# Shaping a nanobody against a DUF3297 protein

The surface covered by this nanobody belongs to a DUF3297 domain-containing protein from Malikia. It is made mostly of loops, with some helix and strand, and it mixes hydrophobic side chains with charged groups and exposed backbone. All structures and binding changes described here are a computational model's predictions, not experimental observations.

Target sequence: MSDNRPALPDHLSIDPRSPHHVAAVFEHDIGILFNGKDRSDVCEYCISEGWVKVPAGKTVDRKGFPLLIKLKGQVEVFYR

Starting nanobody: EVQLVESGGGLVQAGGSLRLSCVASGITIRNSLLAWYRQPPGNERDWVATIVRGNKLYADSVKGRFTVSRDNAKNTLYLQMNSLEPEDTATYYCWDYINEIWGQGTLVTVSS

This is the structural model for those sequences.
């Protein structure tokens, strides 16, 4: 299979305001393993620092805005 | 003025399907970061799904059953909900991370 997709970066965020947002990557289906488990909720990751950010589940911040939480662990990324 | 308006909620039997719509105005959804959240009765608002370009994120509880999508020409975000369960009963909200605005919500009730 010819793979013309951009290399997945060390640090990536879904937030287009982030300096770590790479729009071309998000045209493709990204897989993320966190401690060996395939997660479908990763909003930001950093492989070298070993963390992901995911929605906080049932909570929003004091302004009523959605929260993310950082989970530390082993991160592996791939295109599906 | 940025505005998000959800629709498509209603009463549905367990195992059924619904498609929710979130029509945006005052923004171009192609350039935004949009998500679906839901608030079950008596509970806090939970994340459901996010779409960023062609990439789609899902909470574990809905993966494989729900599909988020968008129609850029209609400036509309969709949530296709299949294999609905009573636990999916909630008010569903559209959220724009960029403009930090919620829609008004649409109620989904799944009966057993």
């Amino acid at each position: 299979m010819s793979d013309n997709r951009p290399a997945l970066p060390d640090h990536l965020s879904i937030d287009p305001r982030s300096p770590h947002h790479v729009a071309a990557v998000f045209e493709h289906d990204i897989g993320i393993l966190f401690n060996g488990k395939d997660r479908s909720d990763v909003c930001e990751y950093c492989i070298s620092e070993g963390w992901v950010k995911v929605p906080a589940g049932k909570t929003v911040d004091r302004k009523g805005f959605p929260l993310l939480i950082k989970l530390k662990g082993q991160v592996e990324v791939f295109y599906r | 003025e940025v505005q998000l308006v959800e629709s498509g909620g209603g009463l549905v039997q367990a195992g059924g399907s619904l498609r929710l719509s979130c029509v945006a105005s005052g923004i171009t959804i192609r350039n935004s970061l949009l998500a679906w959240y839901r608030q079950p009765p008596g509970n806090e608002r939970d994340w459901v799904a996010t779409i960023v370009r062609g990439n789609k994120l899902y909470a574990d509880s809905v993966k494989g059953r729900f599909t988020v999508s968008r129609d850029n020409a209609k400036n509309t975000l969709y949530l296709q909900m299949n294999s609905l369960e009573p636990e999916d009963t909630a008010t569903y909200y559209c959220w724009d991370y960029i403009n930090e605005i919620w829609g008004q919500g649409t109620l989904v009730t799944v009966s057993s």

Residues are numbered sequentially along each chain, not by an antibody scheme. At the start, the binder's CDR1 lay against target Ile14, Asp15 and Pro16, while CDR2 reached from target Phe26 and Glu27 across to Ser40 and Cys43. CDR3 met target Pro16, Arg17, Phe65 and Pro66, and framework residues widened the footprint. Each candidate was made from the template, the best design up to that point.

## 1. Val52→Pro/Tyr97→Thr

With Val52→Pro/Tyr97→Thr, predicted affinity was higher than for the starting design, and this candidate became the template. In CDR2, proline rested on target Ile14 and Phe26, as valine had. In CDR3, Thr97 gave up the tyrosine's contact with target Pro66 and only grazed Asp15 and Arg17. Elsewhere, binder Asp46 gained a hydrogen bond to the backbone of target Lys58. Proline may have stiffened CDR2, but neither edit was tested alone.

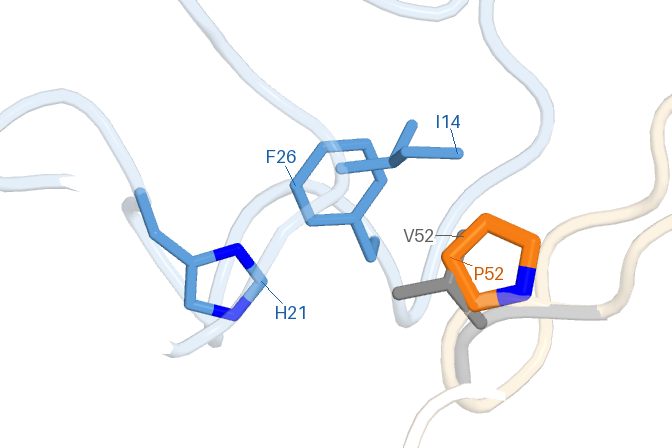
Val52→Pro is shown with the old side chain in gray, the new one in orange, and target Ile14, His21 and Phe26 in blue. These views use one predicted model apiece and draw its polar contacts as dashes; the discussion ignores those that don't recur across predictions.

## 2. Thr97→Pro

Thr97→Pro greatly reduced predicted binding, so the template was kept. Threonine had only brushed target Asp15 and Arg17, yet the candidate could not be placed reliably on the target. Proline restricts the backbone and removes an amide hydrogen, so it may have distorted CDR3.

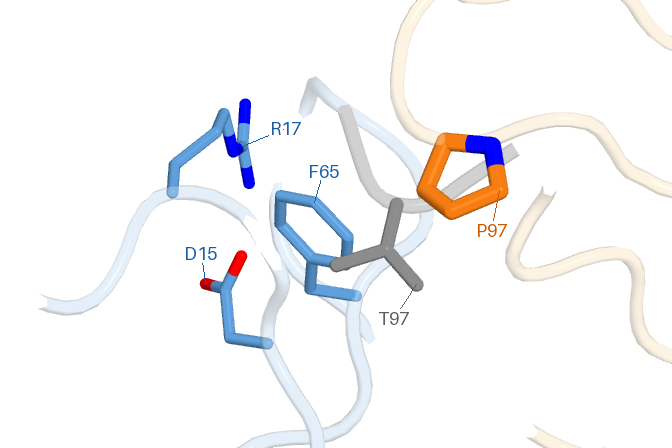
Thr97→Pro is shown near target Asp15, Arg17 and Phe65.

## 3. Leu33→Gly/Asn55→Met

Predicted affinity was much lower after Leu33→Gly/Asn55→Met, and both edits were dropped. Leu33 in CDR1 had covered target Ile14, Asp15 and Pro16, while Asn55 in CDR2 had hydrogen-bonded to the backbone of target Phe26 and His28. No dependable complex emerged. Glycine would remove the leucine's hydrophobic surface, and methionine lacks asparagine's amide, so either could have contributed.

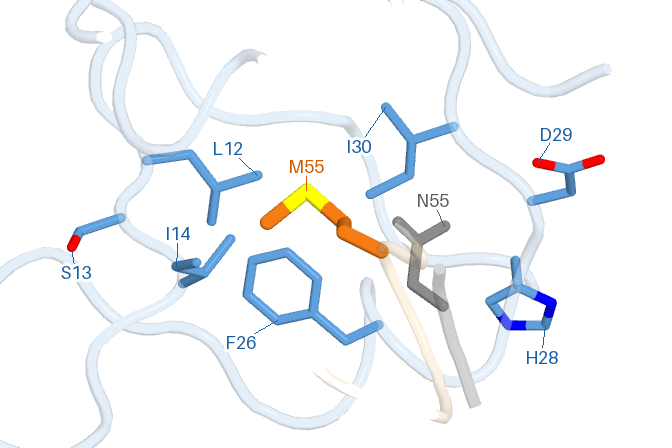
Asn55→Met, laid onto the template's pose, appears beside target Ile14, Phe26, His28 and Ile30.

## 4. Leu57→Val

Leu57→Val sharply reduced predicted binding and was not retained. This CDR2 leucine had nestled among target Ile14, Ser40, Asp41 and Cys43; with valine, the binder's placement became uncertain. Valine is also hydrophobic, but it is shorter and branches nearer the backbone, which suggests that reach and shape mattered here.

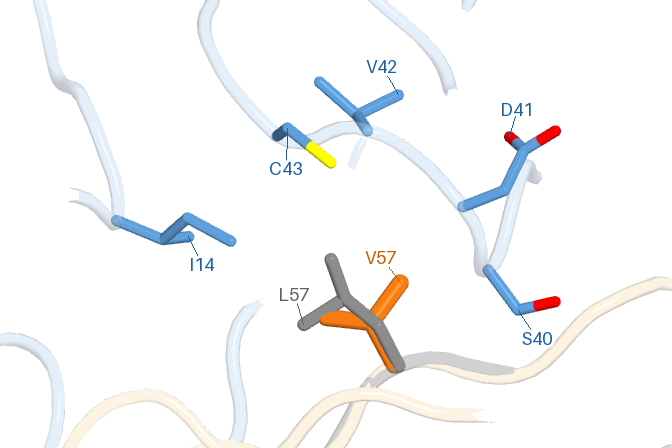
Leu57→Val is superimposed on the template's pose among target Ile14, Ser40, Asp41 and Cys43.

## 5. Arg53→His/Tyr58→Thr

The CDR2 pair Arg53→His/Tyr58→Thr gave far lower predicted affinity, leaving the template in place. Arg53 had lain against target Ala23 and Phe26 and formed a salt bridge with Glu27, while Tyr58 had bonded to target Ser40 through its backbone. The new contacts could not be established. Shorter and mostly neutral, histidine would probably lose the salt bridge, though threonine may share the blame.

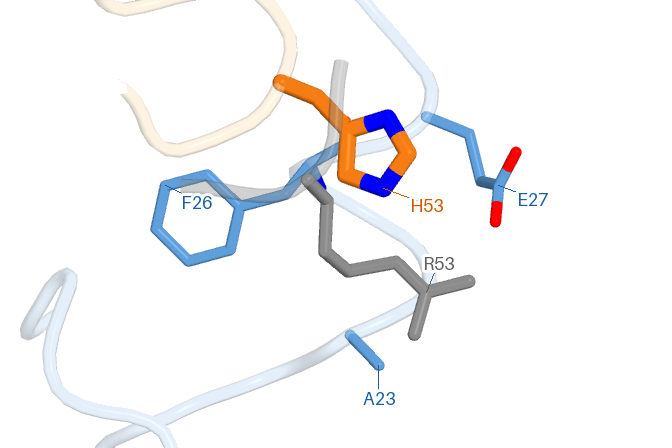
Arg53→His is drawn with target Ala23, Phe26 and Glu27.

## 6. Leu33→Asp/Asn55→Arg

Predicted binding was greatly reduced by Leu33→Asp/Asn55→Arg, and the candidate was set aside. It had no reliable bound arrangement. Aspartate would put negative charge where leucine had touched target Ile14, Pro16 and the acidic Asp15. Arginine would bring a long, charged chain to the spot beside target Phe26 that the compact asparagine had occupied.

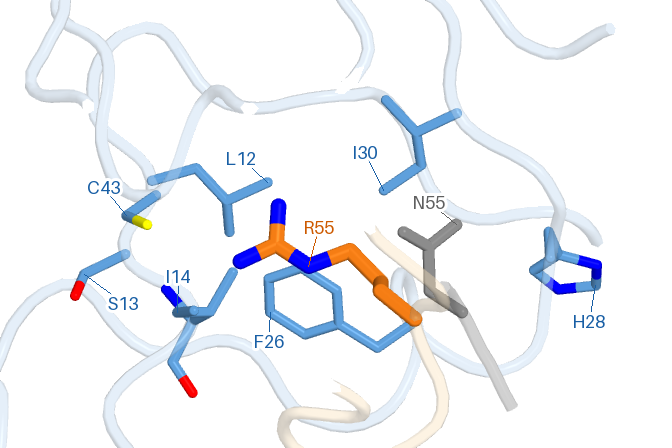
Asn55→Arg is overlaid on the template's pose near target Ile14, Phe26, His28 and Ile30.

## 7. Asn55→Arg/Ile98→Trp

For Asn55→Arg/Ile98→Trp, predicted affinity was much lower, and the template stood. Ile98 in CDR3 had sat against target Pro16 and Arg17, where tryptophan might be too bulky. Arginine might also have disrupted the bond from Asn55 to the backbone of target His28. Without a trustworthy complex, both explanations remained tentative.

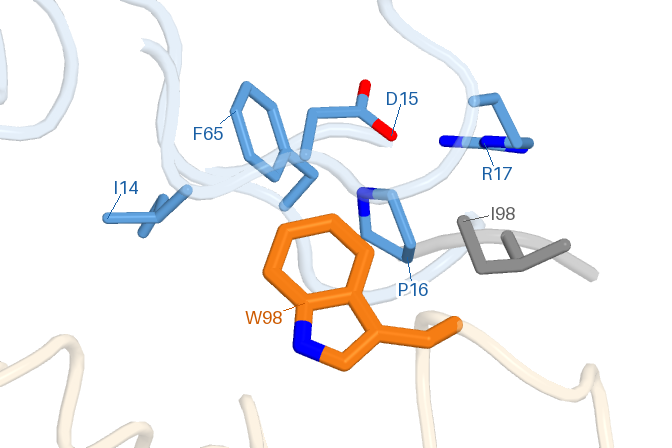
Ile98→Trp appears with target Pro16, Arg17 and Phe65.

## 8. Gly54→Ala

Gly54→Ala improved predicted binding and entered the template. This CDR2 position kept its backbone hydrogen bond with target Phe26, and the added methyl group met Glu27. Binder Asp46 lost its bond to the backbone of target Lys58, and binder Arg53 left target Ala23. The new packing, perhaps helped by a less flexible loop, apparently outweighed those losses.

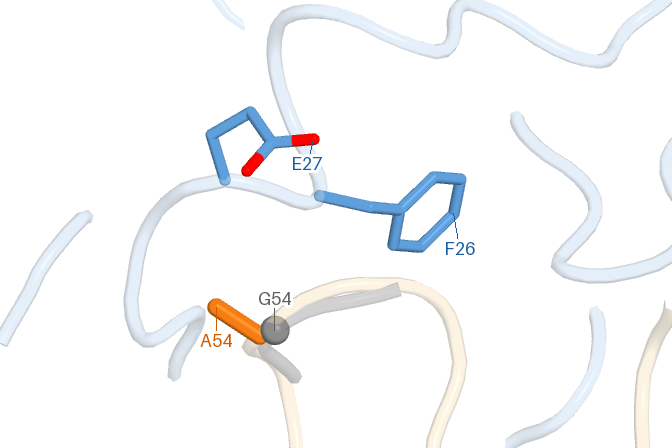
Gly54→Ala is shown beside target Phe26 and Glu27.

## 9. Tyr58→Phe/Glu100→Met

Tyr58→Phe/Glu100→Met left predicted affinity far lower, and neither edit was kept. Tyr58 had made backbone hydrogen bonds with target Ser40, and Glu100 in CDR3 had leaned on target Phe65. In principle the replacements could do the same, yet the candidate found no clear placement. The old contacts do not explain the result.

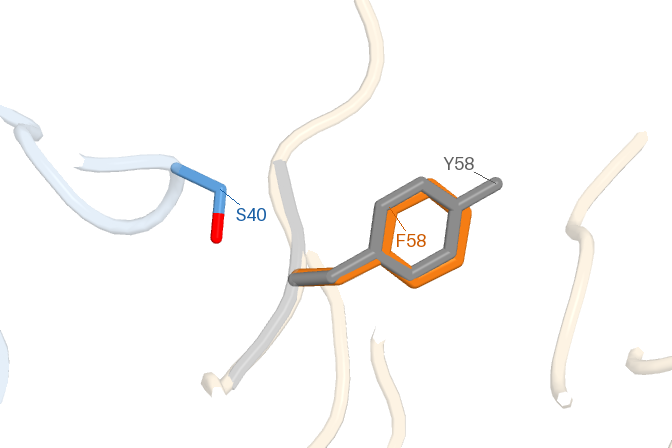
Tyr58→Phe, laid onto the template's pose, is shown with target Ser40.

## 10. Leu33→Ile/Thr97→Asn

After Leu33→Ile/Thr97→Asn, predicted binding was strongly reduced, so the template was retained. Leu33 had contacted target Ile14 and Pro16, whereas Thr97 had no lasting partner. The new complex was too uncertain to interpret. Isoleucine's different branching may have fitted poorly, or asparagine may have altered the shape of CDR3.

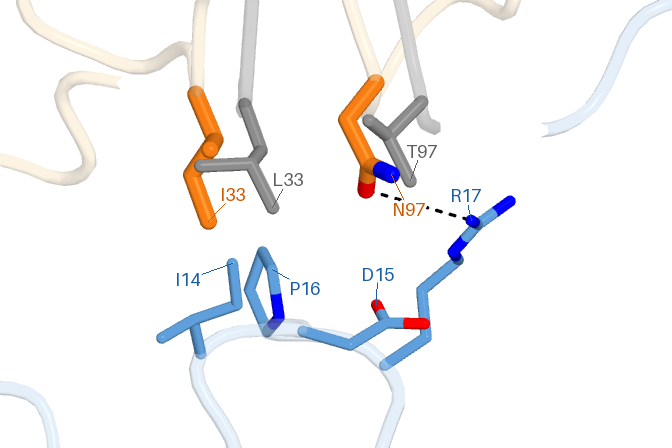
Leu33→Ile/Thr97→Asn is drawn with target Ile14, Asp15, Pro16 and Arg17.

## 11. Thr50→Ala

Predicted affinity was lower with Thr50→Ala, which was discarded. This CDR2 threonine had lightly touched target Ile14, and alanine made no persistent contact. Binder Trp95 traded target Pro66 for Gly64, while binder Glu100 gained a salt bridge with target Arg17. Threonine may have mattered mainly by supporting its neighbors.

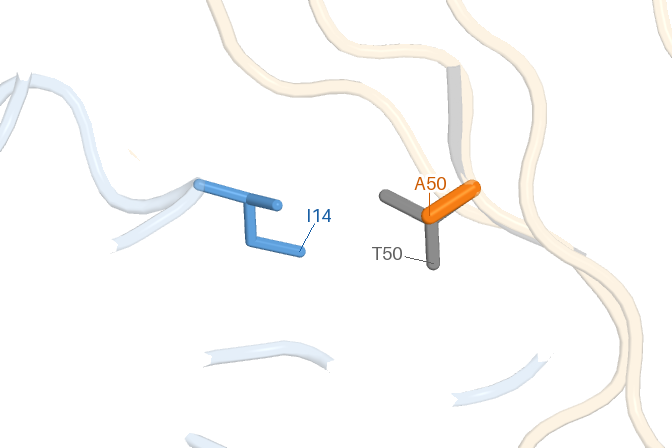
Thr50→Ala is shown next to target Ile14.

## 12. Asn55→Leu/Trp95→Asn

Asn55→Leu/Trp95→Asn reduced predicted binding and was not carried forward. Leu55 touched target Phe26 and Ile30 but lost the hydrogen bonds to Phe26 and His28. In CDR3, Trp95 had covered target Phe65 and Pro66, whereas the small, polar asparagine held no stable contact. Losing either the hydrogen bonds or the aromatic packing could account for the decline.

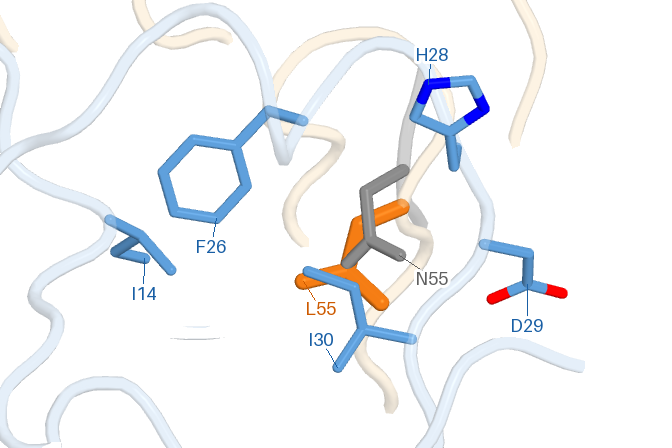
Asn55→Leu appears among target Phe26, His28 and Ile30.

## 13. Ile98→Glu

With Ile98→Glu alone, predicted affinity was much lower, and isoleucine stayed in the template. Contact with target Pro16 and Arg17 disappeared, and glutamate formed no salt bridge with the arginine. Farther away, binder Asn55 exchanged its hydrogen bonds to target Phe26 and His28 for bonding to the Ile30 backbone. Arg17 seems to have served position 98 as a packing surface more than as a charge partner.

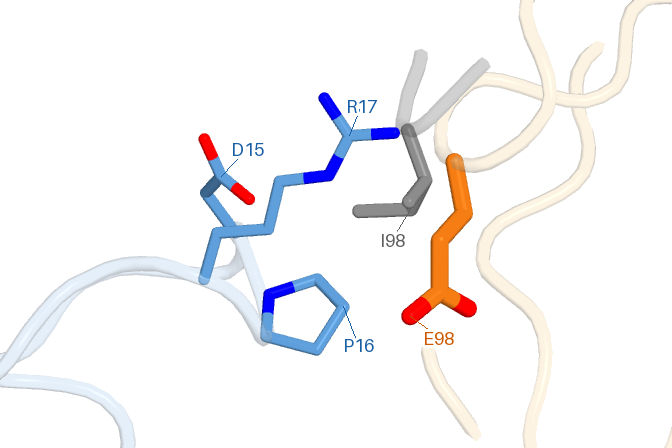
Ile98→Glu is drawn beside target Asp15, Pro16 and Arg17.

## 14. Thr50→Pro/Pro52→Ala

Predicted binding was sharply reduced by Thr50→Pro/Pro52→Ala, so the template held. Pro52 had rested on target Ile14 and Phe26, with Thr50 just reaching Ile14. No convincing complex was obtained. Proline at position 50 may have disturbed the backbone leading into CDR2, although its effect cannot be separated from that of alanine.

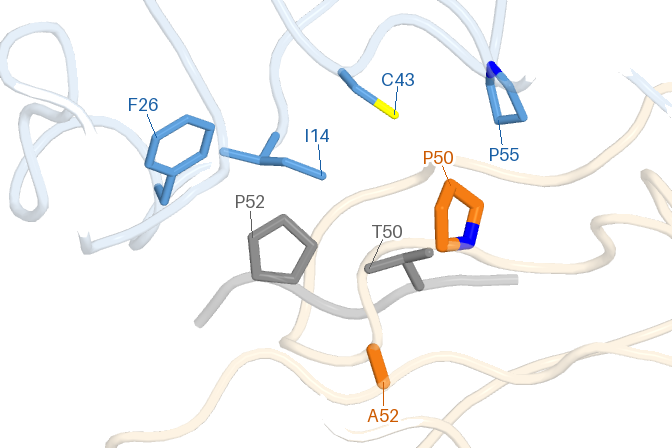
Thr50→Pro/Pro52→Ala is overlaid on the template's pose with target Ile14, Phe26, Cys43 and Pro55.

## 15. Pro52→Ser/Asn55→Tyr

Pro52→Ser/Asn55→Tyr gave higher predicted affinity, and both edits joined the template. Ser52 kept contact with target Ile14 but released Phe26. Tyr55 gave up asparagine's hydrogen bonds, spread across target Ile14, Phe26, Ile30 and Ile32, and hydrogen-bonded to the backbone of Val42. Nearby, binder Leu57 shifted from target Ile14 to Val42.

Tyrosine plausibly suited this site because its ring could cover hydrophobic side chains while its hydroxyl reached a backbone partner. Serine's share of the gain remained unknown.

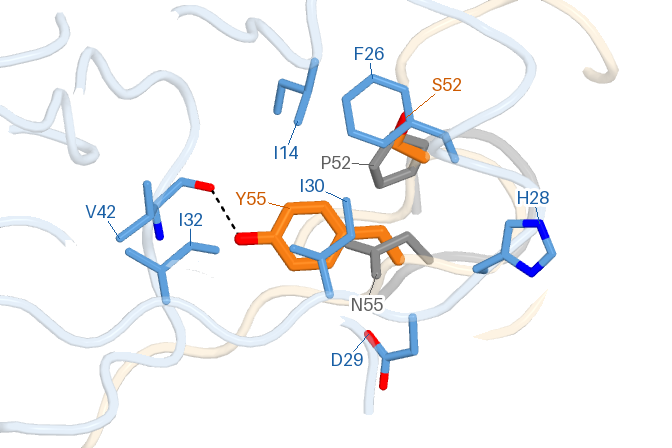
Pro52→Ser/Asn55→Tyr is shown with target Ile14, Phe26, Ile30, Ile32 and Val42.

## 16. Tyr58→Asp/Ile98→Ala

Predicted affinity was far lower for Tyr58→Asp/Ile98→Ala, and the pair was rejected. The binder could not be positioned with confidence. Alanine would offer less surface than isoleucine to target Pro16 and Arg17. Aspartate would add negative charge where Tyr58 had bonded to target Ser40, next to the acidic Asp41.

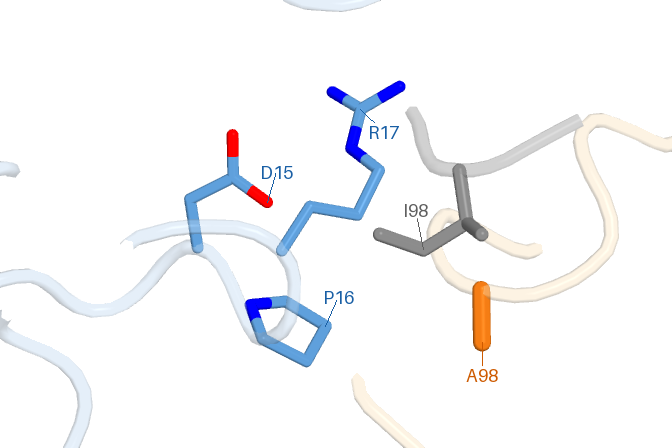
Ile98→Ala appears near target Asp15, Pro16 and Arg17.

## 17. Leu57→Lys/Thr97→Gln

Leu57→Lys/Thr97→Gln greatly reduced predicted binding, and the template remained. Leu57 had fitted against target Asp41, Val42 and Cys43, while Thr97 had only skimmed target Arg17. The candidate's bound position was unresolved. Partly burying lysine's charge may have been costly even with Asp41 nearby, though glutamine could also have contributed.

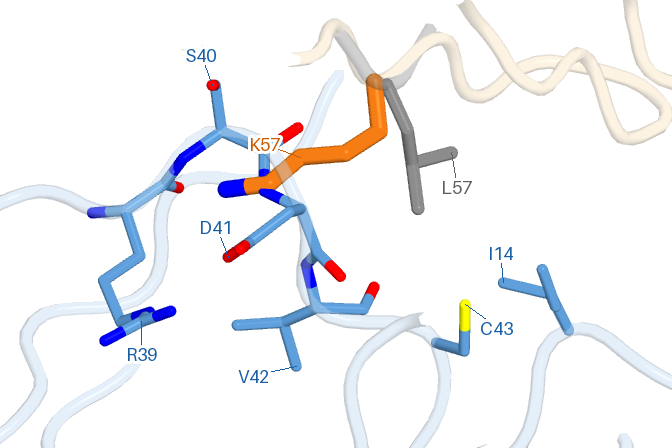
Leu57→Lys is superimposed on the template's pose beside target Asp41, Val42 and Cys43.

## 18. Leu33→Pro/Ser52→Leu

Predicted binding was essentially unchanged by Leu33→Pro/Ser52→Leu, so the template was not replaced. Pro33 preserved the packing against target Ile14 and Pro16, and Leu52 reached target Phe26 as well as Ile14. Binder Glu100 gained a salt bridge with target Arg17, and binder Trp102 a hydrogen bond to the backbone of target Gly64. Added contacts thus did not guarantee higher predicted affinity.

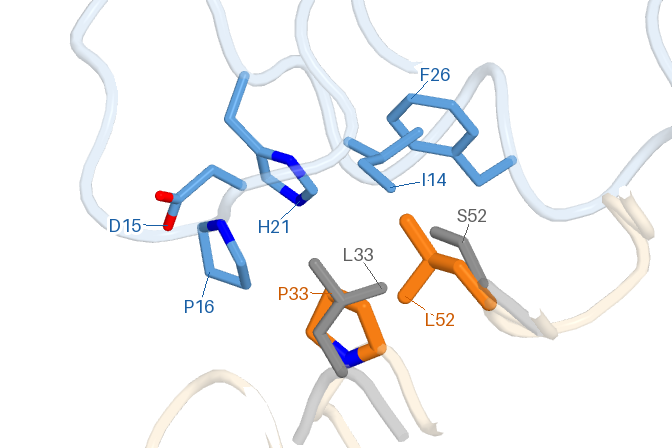
Leu33→Pro/Ser52→Leu is drawn with target Ile14, Pro16 and Phe26.

## 19. Tyr58→Lys/Ile98→Leu

With Tyr58→Lys/Ile98→Leu, predicted affinity was much lower, and neither edit was adopted. Lys58 kept the backbone hydrogen bonds with target Ser40, and Leu98 still lay against target Pro16 and Arg17. The backbone of binder Lys56 even gained a hydrogen bond to target Asp29. These contacts leave the large drop unexplained.

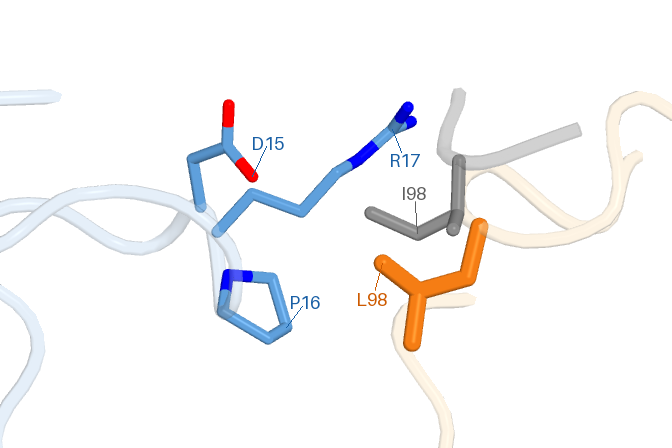
Ile98→Leu is shown with target Asp15, Pro16 and Arg17.

## The resulting design

Candidate 15 was the best overall, with far higher predicted affinity than the starting nanobody and a confidently modelled interface. Its net edits were Val52→Ser/Gly54→Ala/Asn55→Tyr/Tyr97→Thr.

Final sequence: EVQLVESGGGLVQAGGSLRLSCVASGITIRNSLLAWYRQPPGNERDWVATISRAYKLYADSVKGRFTVSRDNAKNTLYLQMNSLEPEDTATYYCWDTINEIWGQGTLVTVSS

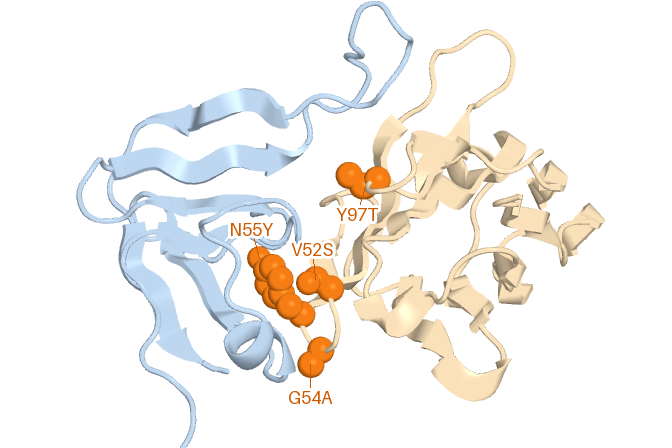
The whole final complex shows the target in pale blue and the binder in pale orange, with side chains that differ from the start as orange spheres.

## What this target wants from a binder

The predictions favor a CDR2 fitted closely around target Ile14 and Phe26. The best combination had tyrosine at binder position 55, covering hydrophobic residues and bonding to backbone, and alanine at 54, touching target Glu27. Binder Arg53 supplied a positive partner for that glutamate, and Leu57 supplied hydrophobic reach toward target Val42 and Cys43. Position 52 was more permissive, holding proline, serine or leucine in well-ranked candidates.

Outside CDR2, the predictions favor nonpolar contact with target Ile14 and Pro16 from binder position 33, using leucine or, alongside Leu52, proline. They also favor keeping binder Ile98 against target Pro16 and Arg17, and binder Trp95 over target Phe65 and Pro66. The framework completed the interface, with Tyr37 and Trp102 on target Pro66, Trp47 on target Asp41 and Pro55, and Asp46 paired with target Lys58.

The clearest binder edits to avoid are Thr50→Ala, Leu57→Val, Thr97→Pro and Ile98→Glu, each of which reduced predicted binding on its own. Arginine at 55, glycine, aspartate or isoleucine at 33, and every tested replacement of Tyr58 also appeared only in candidates with much lower predicted affinity, but always with a second edit, so those warnings are less certain.